Reshaping a minibinder for a DUF3467 protein

The target, from a DUF3467 domain-containing protein of Gammaproteobacteria: MHTNLSIKDNFSSFSDEESGITVFIDSFDNIHFDIRMGDANESTLAGTIIARTDNELNKKVIELFNRYKNEKAQK

The starting minibinder, 71 residues long: MSELEKELLEFAEEILRKFESGELKADGLSEEDAEKLRELEEKPMSASEATLLAAVKNFIRELIEEVAARQ

Computed backbone of the complex, before any changes:
Amino acid sequence: MHTNLSIKDNFSSFSDEESGITVFIDSFDNIHFDIRMGDANESTLAGTIIARTDNELNKKVIELFNRYKNEKAQK
Amino acid sequence: MSELEKELLEFAEEILRKFESGELKADGLSEEDAEKLRELEEKPMSASEATLLAAVKNFIRELIEEVAARQ
């Protein structure tokens, strides 16, 4: 899976084709990022992360996504 | 229009009114308004609702930037 999120973006989204999961990332202050995961019908807040660089943002979002994806797969 | 979309738009209108009256400050939303926004953010959302939330937050950020620019 590929992501190139930037801390300068106030809204981003991406979808993982394999799992069908869509991730929405938004931020008011470009430091705290709200991460929602689900599908077009319903998504929920999966977490809020702090990131000060693009690399940190991408790393933390991918980690949270993988955790979410693994939890969905075990059901 | 869903109830959550209605709530999001009503919140945006309230902040716009504060911008117009001079109540909105350059340093951001009041504690009360920030709490209201967090309550909306915690709700489960469809893709359209999540997109609207992001648009509302961007709209508010632009208003705050305009307040700062006018100082």

The site lay across the target's strands and neighboring loops. The strands offered aromatic F11 and F24, acidic D26 and D34, basic R36, and the stretch S43, T44 and L45, while the loops added F28, A40, N41 and E42. All structures and binding effects here were computed, not measured, and could be mistaken. Each candidate was made from the best design so far, initially the starting design, which could not be placed reliably on the target. Residues below belong to the binder unless marked as the target's.

E41->L/A50->K was predicted to make the binder bind the target worse. It replaced an acid in helix 2 with a hydrophobic side chain and put a long, positive one in helix 3. Neither design had a dependable pose, so contacts could not explain the loss. The pair was dropped.

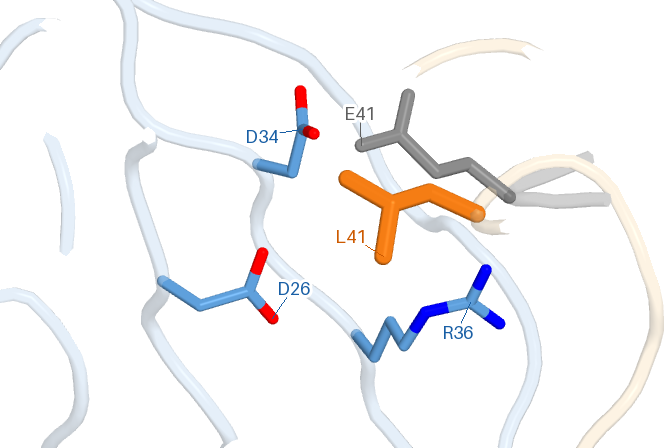
E41->L with target D26, D34 and R36, showing the old side chain in gray, the new one in orange and target residues in blue. These views use one predicted model apiece and draw its polar contacts as dashes; only those that persist from model to model count as bonds in the text.

The A50->T variant was no different from the starting design in predicted binding. Threonine added a branch and a hydroxyl to helix 3, but the binder's placement remained uncertain, and alanine stayed.

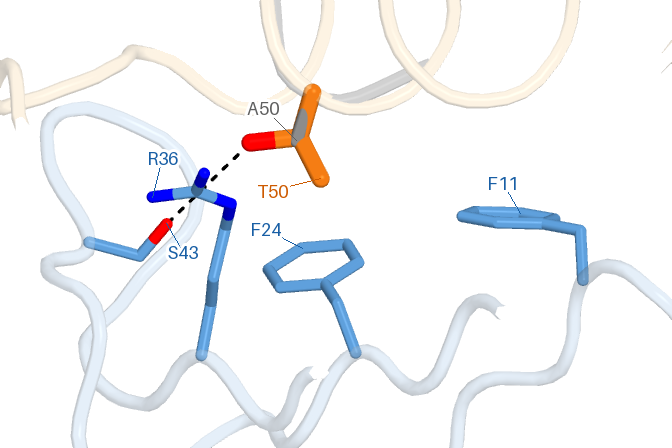
A50->T with target F11, F24, R36 and S43.

Given P44->R, modelled binding stayed level. A rigid loop proline became a flexible, charged arginine, still without a settled pose, and the substitution was not kept. A tie between two poorly placed designs said little about what the position might do in a formed interface.

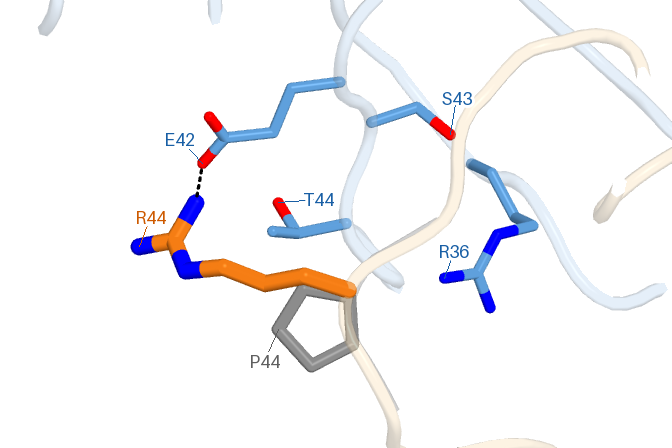
P44->R with target R36, E42, S43 and T44.

E42->Q/T51->P was predicted to be neutral for binding. It removed a charge from helix 2 and put proline, which tends to disrupt helices, into helix 3. There was again no reliable interface to interpret, and the starting design stood.

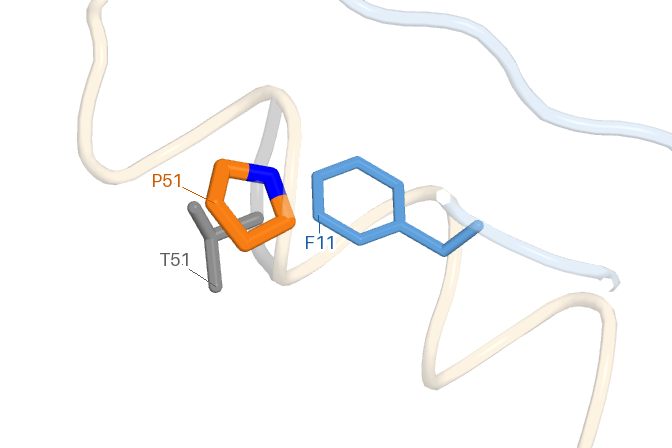
T51->P with target F11.

L29->A was expected to make little difference to how the binder bound the target. It trimmed a hydrophobic loop side chain to a methyl group. The binder's position on the target was uncertain with either residue, so there were no contacts to compare, and leucine remained.

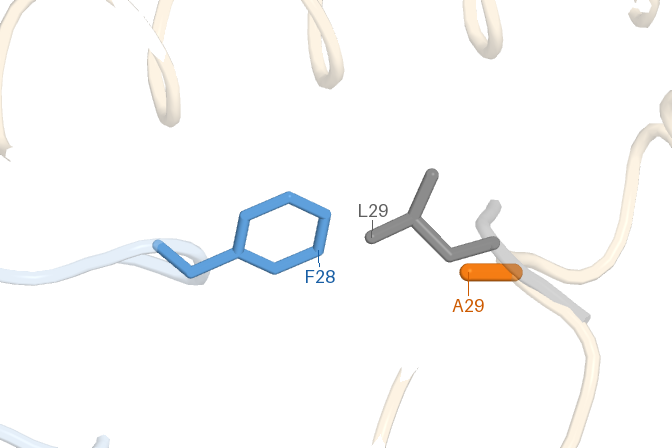
L29->A with target F28.

The A50->W/T51->I variant was a stronger predicted binder than the starting design. A defined pose emerged, with W50 in helix 3 lying against target F11, F24 and D26 and hydrogen bonding to that aspartate. Tryptophan plausibly suited this patch because it offered both a broad ring for the phenylalanines and an NH for the acid, a combination that alanine, lysine and threonine lacked. I51 made no lasting target contact but may have supported the fold, so the credit could not be divided. Both were carried forward.

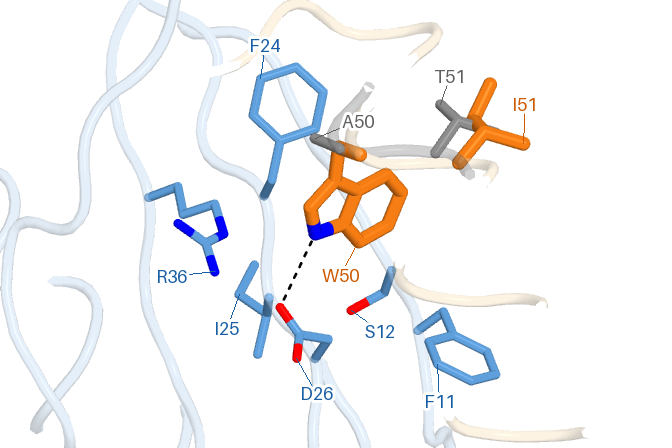
A50->W/T51->I with target F11, F24, D26 and R36.

Given A26->E, computed binding stayed level with the best design so far. This loop position had no steady contact with the target as either alanine or glutamate, so the added charge probably had little to act on. Alanine was retained.

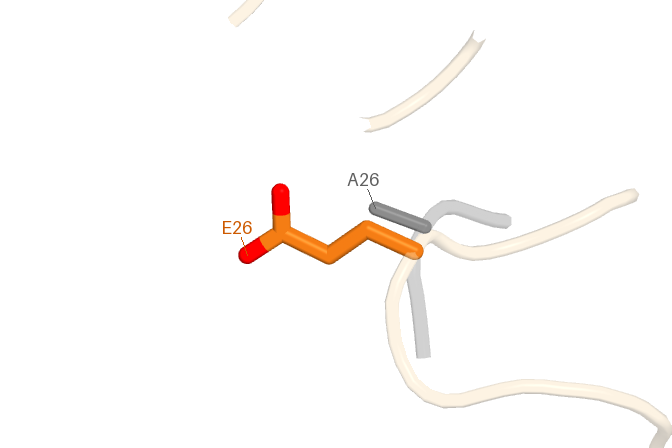
A26->E, with no target residue near enough to be drawn.

M45->I/W50->R was predicted to be highly detrimental to binding. Loop residue M45 had rested against target R36 and made backbone hydrogen bonds with target S43, while W50 had covered the aromatic patch. The candidate could no longer be placed reliably and was discarded. Arginine might in principle pair with target D26, but it lacked tryptophan's ring, and branched isoleucine may have disturbed the loop. Either could have caused the loss.

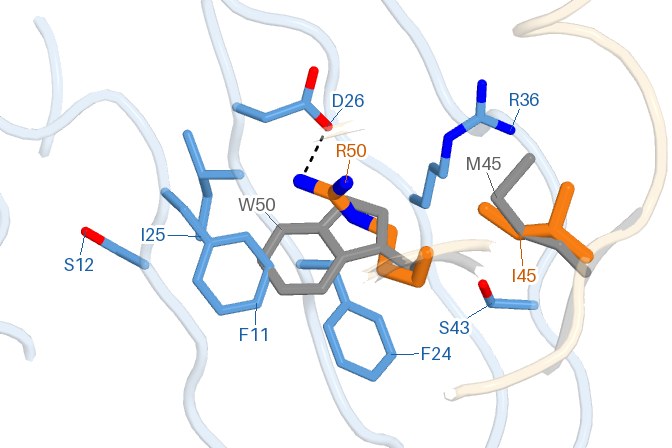
M45->I/W50->R with target F11, F24, D26, R36 and S43.

P44->M/K57->Y was expected to make the binder bind far worse. P44 had nestled against target E42 and T44. K57, in helix 3, had formed salt bridges with target D26 and D34 while leaning on target F28. Tyrosine could not supply that positive charge, and methionine lacked proline's rigidity, so both were plausible reasons for the pose becoming uncertain. Neither was kept.

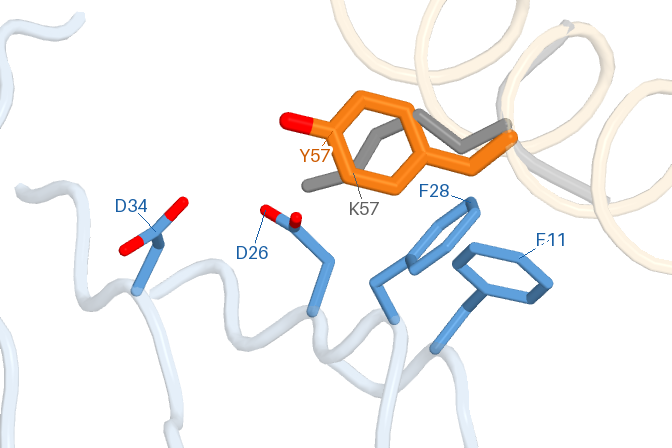
K57->Y, laid onto the earlier design's pose, with target F11, D26, F28 and D34.

The P44->A/A47->P variant was a much weaker predicted binder than the best design so far. A47 in helix 3 had touched target F24 and A40 and shared a backbone hydrogen bond with the latter. Proline has no backbone NH and could have spoiled that pairing, while alanine at position 44 removed the ring that had met target E42 and T44. No dependable pose remained to separate these explanations, and the pair was set aside.

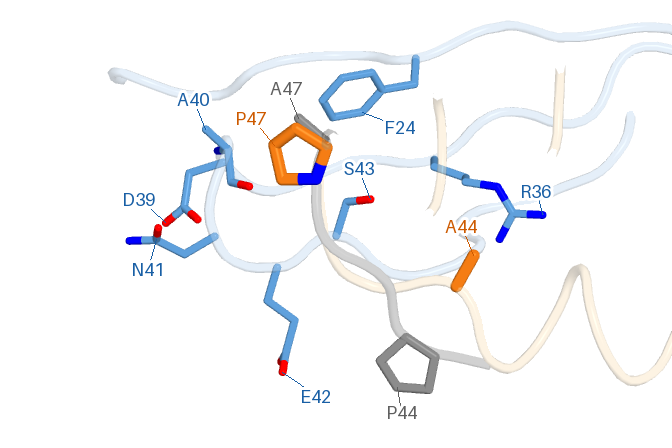
P44->A/A47->P, laid onto the earlier design's pose, with target F24, A40, N41 and E42.

With S46->K/K57->G, modelled binding dropped. Loop residue S46 had only grazed target A40, N41 and E42, whereas K46 settled against target N41. G57, however, lost both salt bridges and merely brushed target F11 and F28. Elsewhere, A47 left target F24, and R61 shifted from target F28 to target N10. Losing lysine's charge and placing flexible glycine in a helix probably outweighed any gain in the loop. The candidate was rejected.

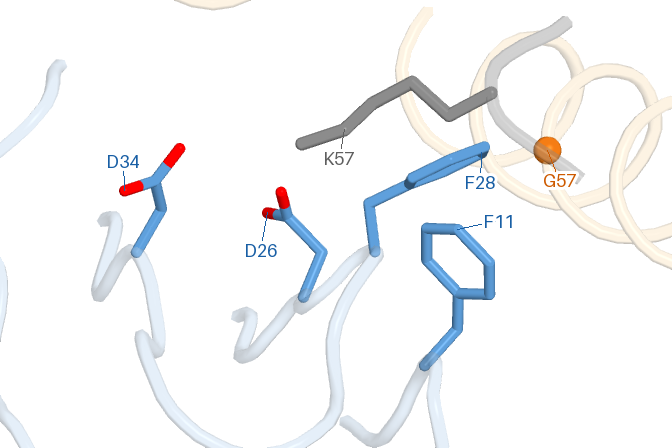
K57->G with target F11, D26, F28 and D34.

A55->M/N58->V was predicted to be highly beneficial for binding. In helix 3, N58 had touched target F11, and V58 now met both target N10 and F11, plausibly offering a better nonpolar surface beside the ring. Position 55 had no steady target contact before or after. Further away, L37 gained contact with target F28, while R61 left that ring for a hydrogen bond to target N30. Neither substitution was tested alone, and both were carried forward.

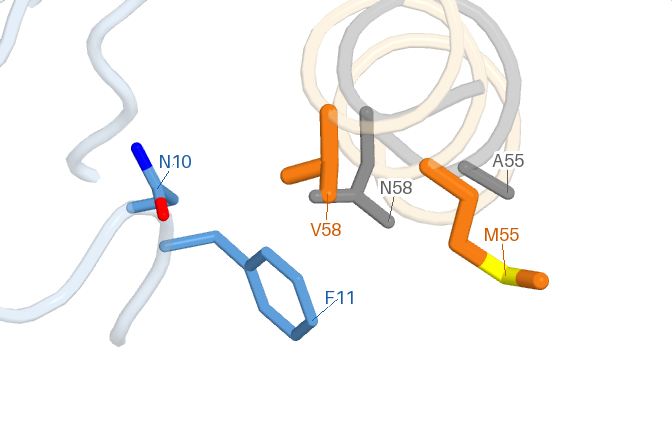
A55->M/N58->V with target N10 and F11.

R61->E made the binder bind far worse in the predictions. This helix 3 position gave up its hydrogen bond to target N30 and lay against target F28 instead. L37 and I60 lost contact with that ring and W50 with target S12, although A54 reached target D26. The missing bond and the charge reversal near an acidic surface may both have contributed. The best design so far was unchanged.

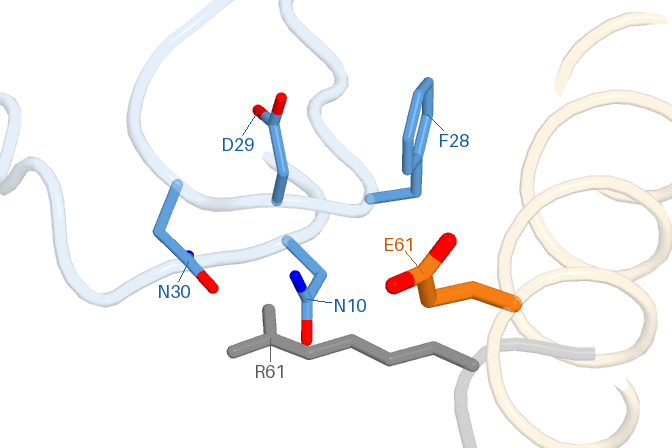
R61->E with target N10, F28, D29 and N30.

The E41->Q/R61->E variant was a stronger predicted binder than the best design so far. E41 in helix 2 had held its negative charge close to target D34. Neutral Q41 hydrogen bonded to that aspartate, rested against it and target L45, and kept a backbone hydrogen bond to target R36. E61 again exchanged target N30 for target F28. Among other shifts, M55 reached target F11, and V58 moved from there to target F28.

Because this candidate differed from the previous one only at position 41, the recovery belonged to E41->Q. It probably replaced repulsion with a favorable polar contact, perhaps also making an acid at position 61 easier to tolerate. Both substitutions were carried forward, but Q41 was never tried with R61, so E61 was not shown to help.

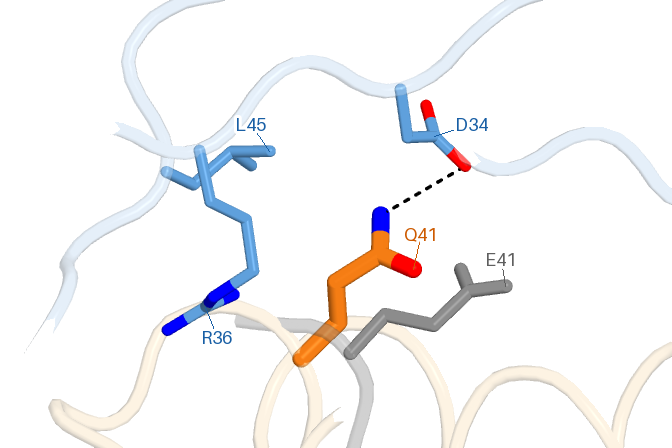
E41->Q with target D34, R36 and L45.

Given L40->F, computed binding rose. Neither side chain at this helix 2 position made steady contact with the target, and the only other change was that Q41 no longer pressed against target D34, though their hydrogen bond remained. The contacts did not explain the gain, which may have come from packing within the binder. F40 was kept.

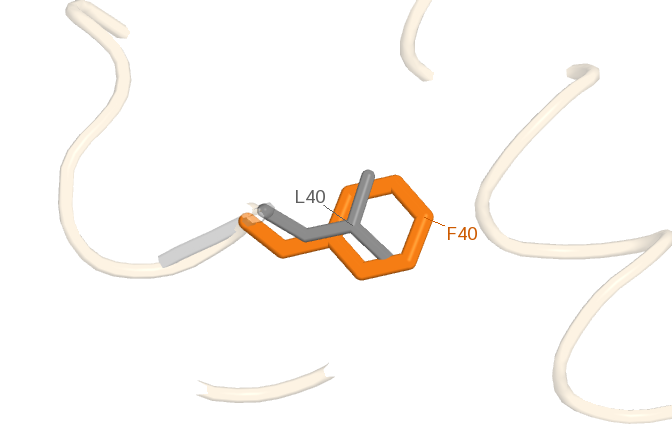
L40->F, with no target residue near enough to be drawn.

K43->Y/A47->E was expected to be neutral for binding. Y43 in the loop preserved lysine's backbone hydrogen bond to target R36. E47, like alanine, touched target F24 and A40 and paired with the latter's backbone. Reliance on the main chain probably explained why such different side chains were tolerated, whereas the earlier proline at position 47 had altered the main chain itself. The pair was not adopted.

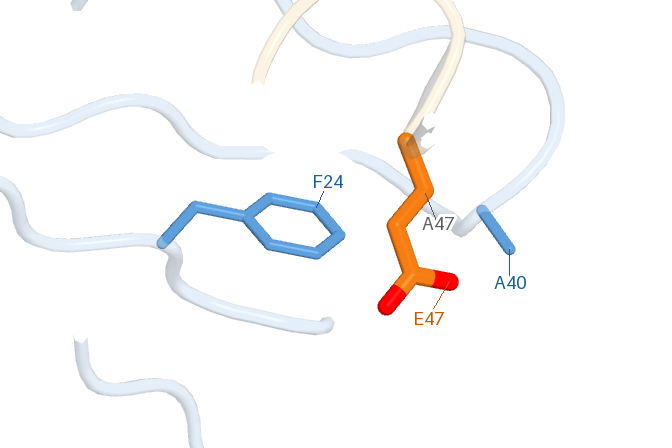
A47->E with target F24 and A40.

P44->I was predicted to make the binder bind far worse. Proline had sat against target E42 and T44, and with isoleucine no reliable pose remained. This single substitution isolated the position, suggesting that proline shaped the loop for the backbone bonds on either side in a way that hydrophobic bulk could not. That also fitted the losses of the pairs containing M44 and A44, and the tie with R44 before any clear interface existed. Proline stayed.

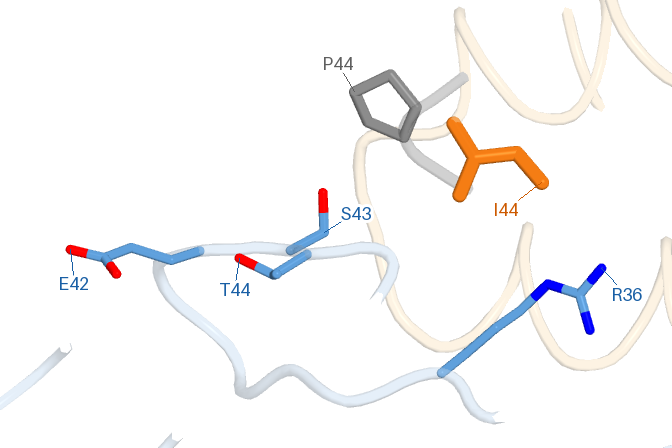
P44->I with target R36, E42, S43 and T44.

The best design overall carried L40->F/E41->Q/A50->W/T51->I/A55->M/N58->V/R61->E. It had a confidently modelled interface and was predicted to bind far better than the start.

Its sequence: MSELEKELLEFAEEILRKFESGELKADGLSEEDAEKLREFQEKPMSASEWILLAMVKVFIEELIEEVAARQ

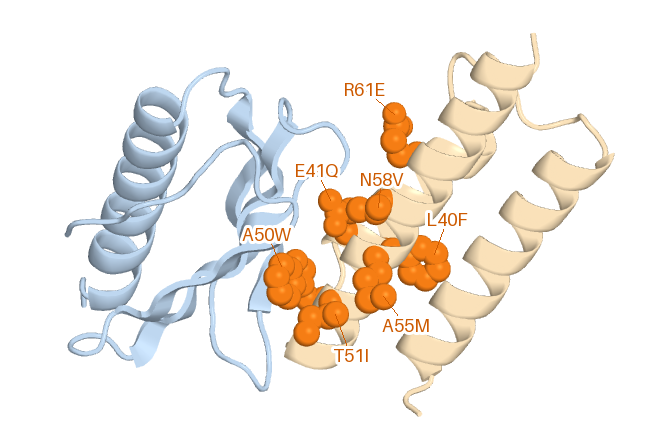
The whole final complex, with the target pale blue, the binder pale orange and side chains that differ from the start as orange spheres.

The predictions favored a binder that met the target's aromatic and acidic residues with one helix and secured a neighboring loop through backbone hydrogen bonds. In helix 3, that meant tryptophan at position 50 for target F11, F24 and D26, a positive lysine at 57 for target D26 and D34, and nonpolar side chains at 54, 55 and 58 around target F11 and F28, though this evidence came from contacts and paired substitutions. In helix 2, they favored a neutral amide at 41 beside target D34, and phenylalanine at 40 despite its lack of steady target contact. The loop fared best with proline at 44 and with backbone bonds from positions 43, 45 and nearby 47 to target R36, S43 and A40. The changes to avoid were an acid at 41, especially with another at 61, proline at 47, and the loss of P44, W50 or K57.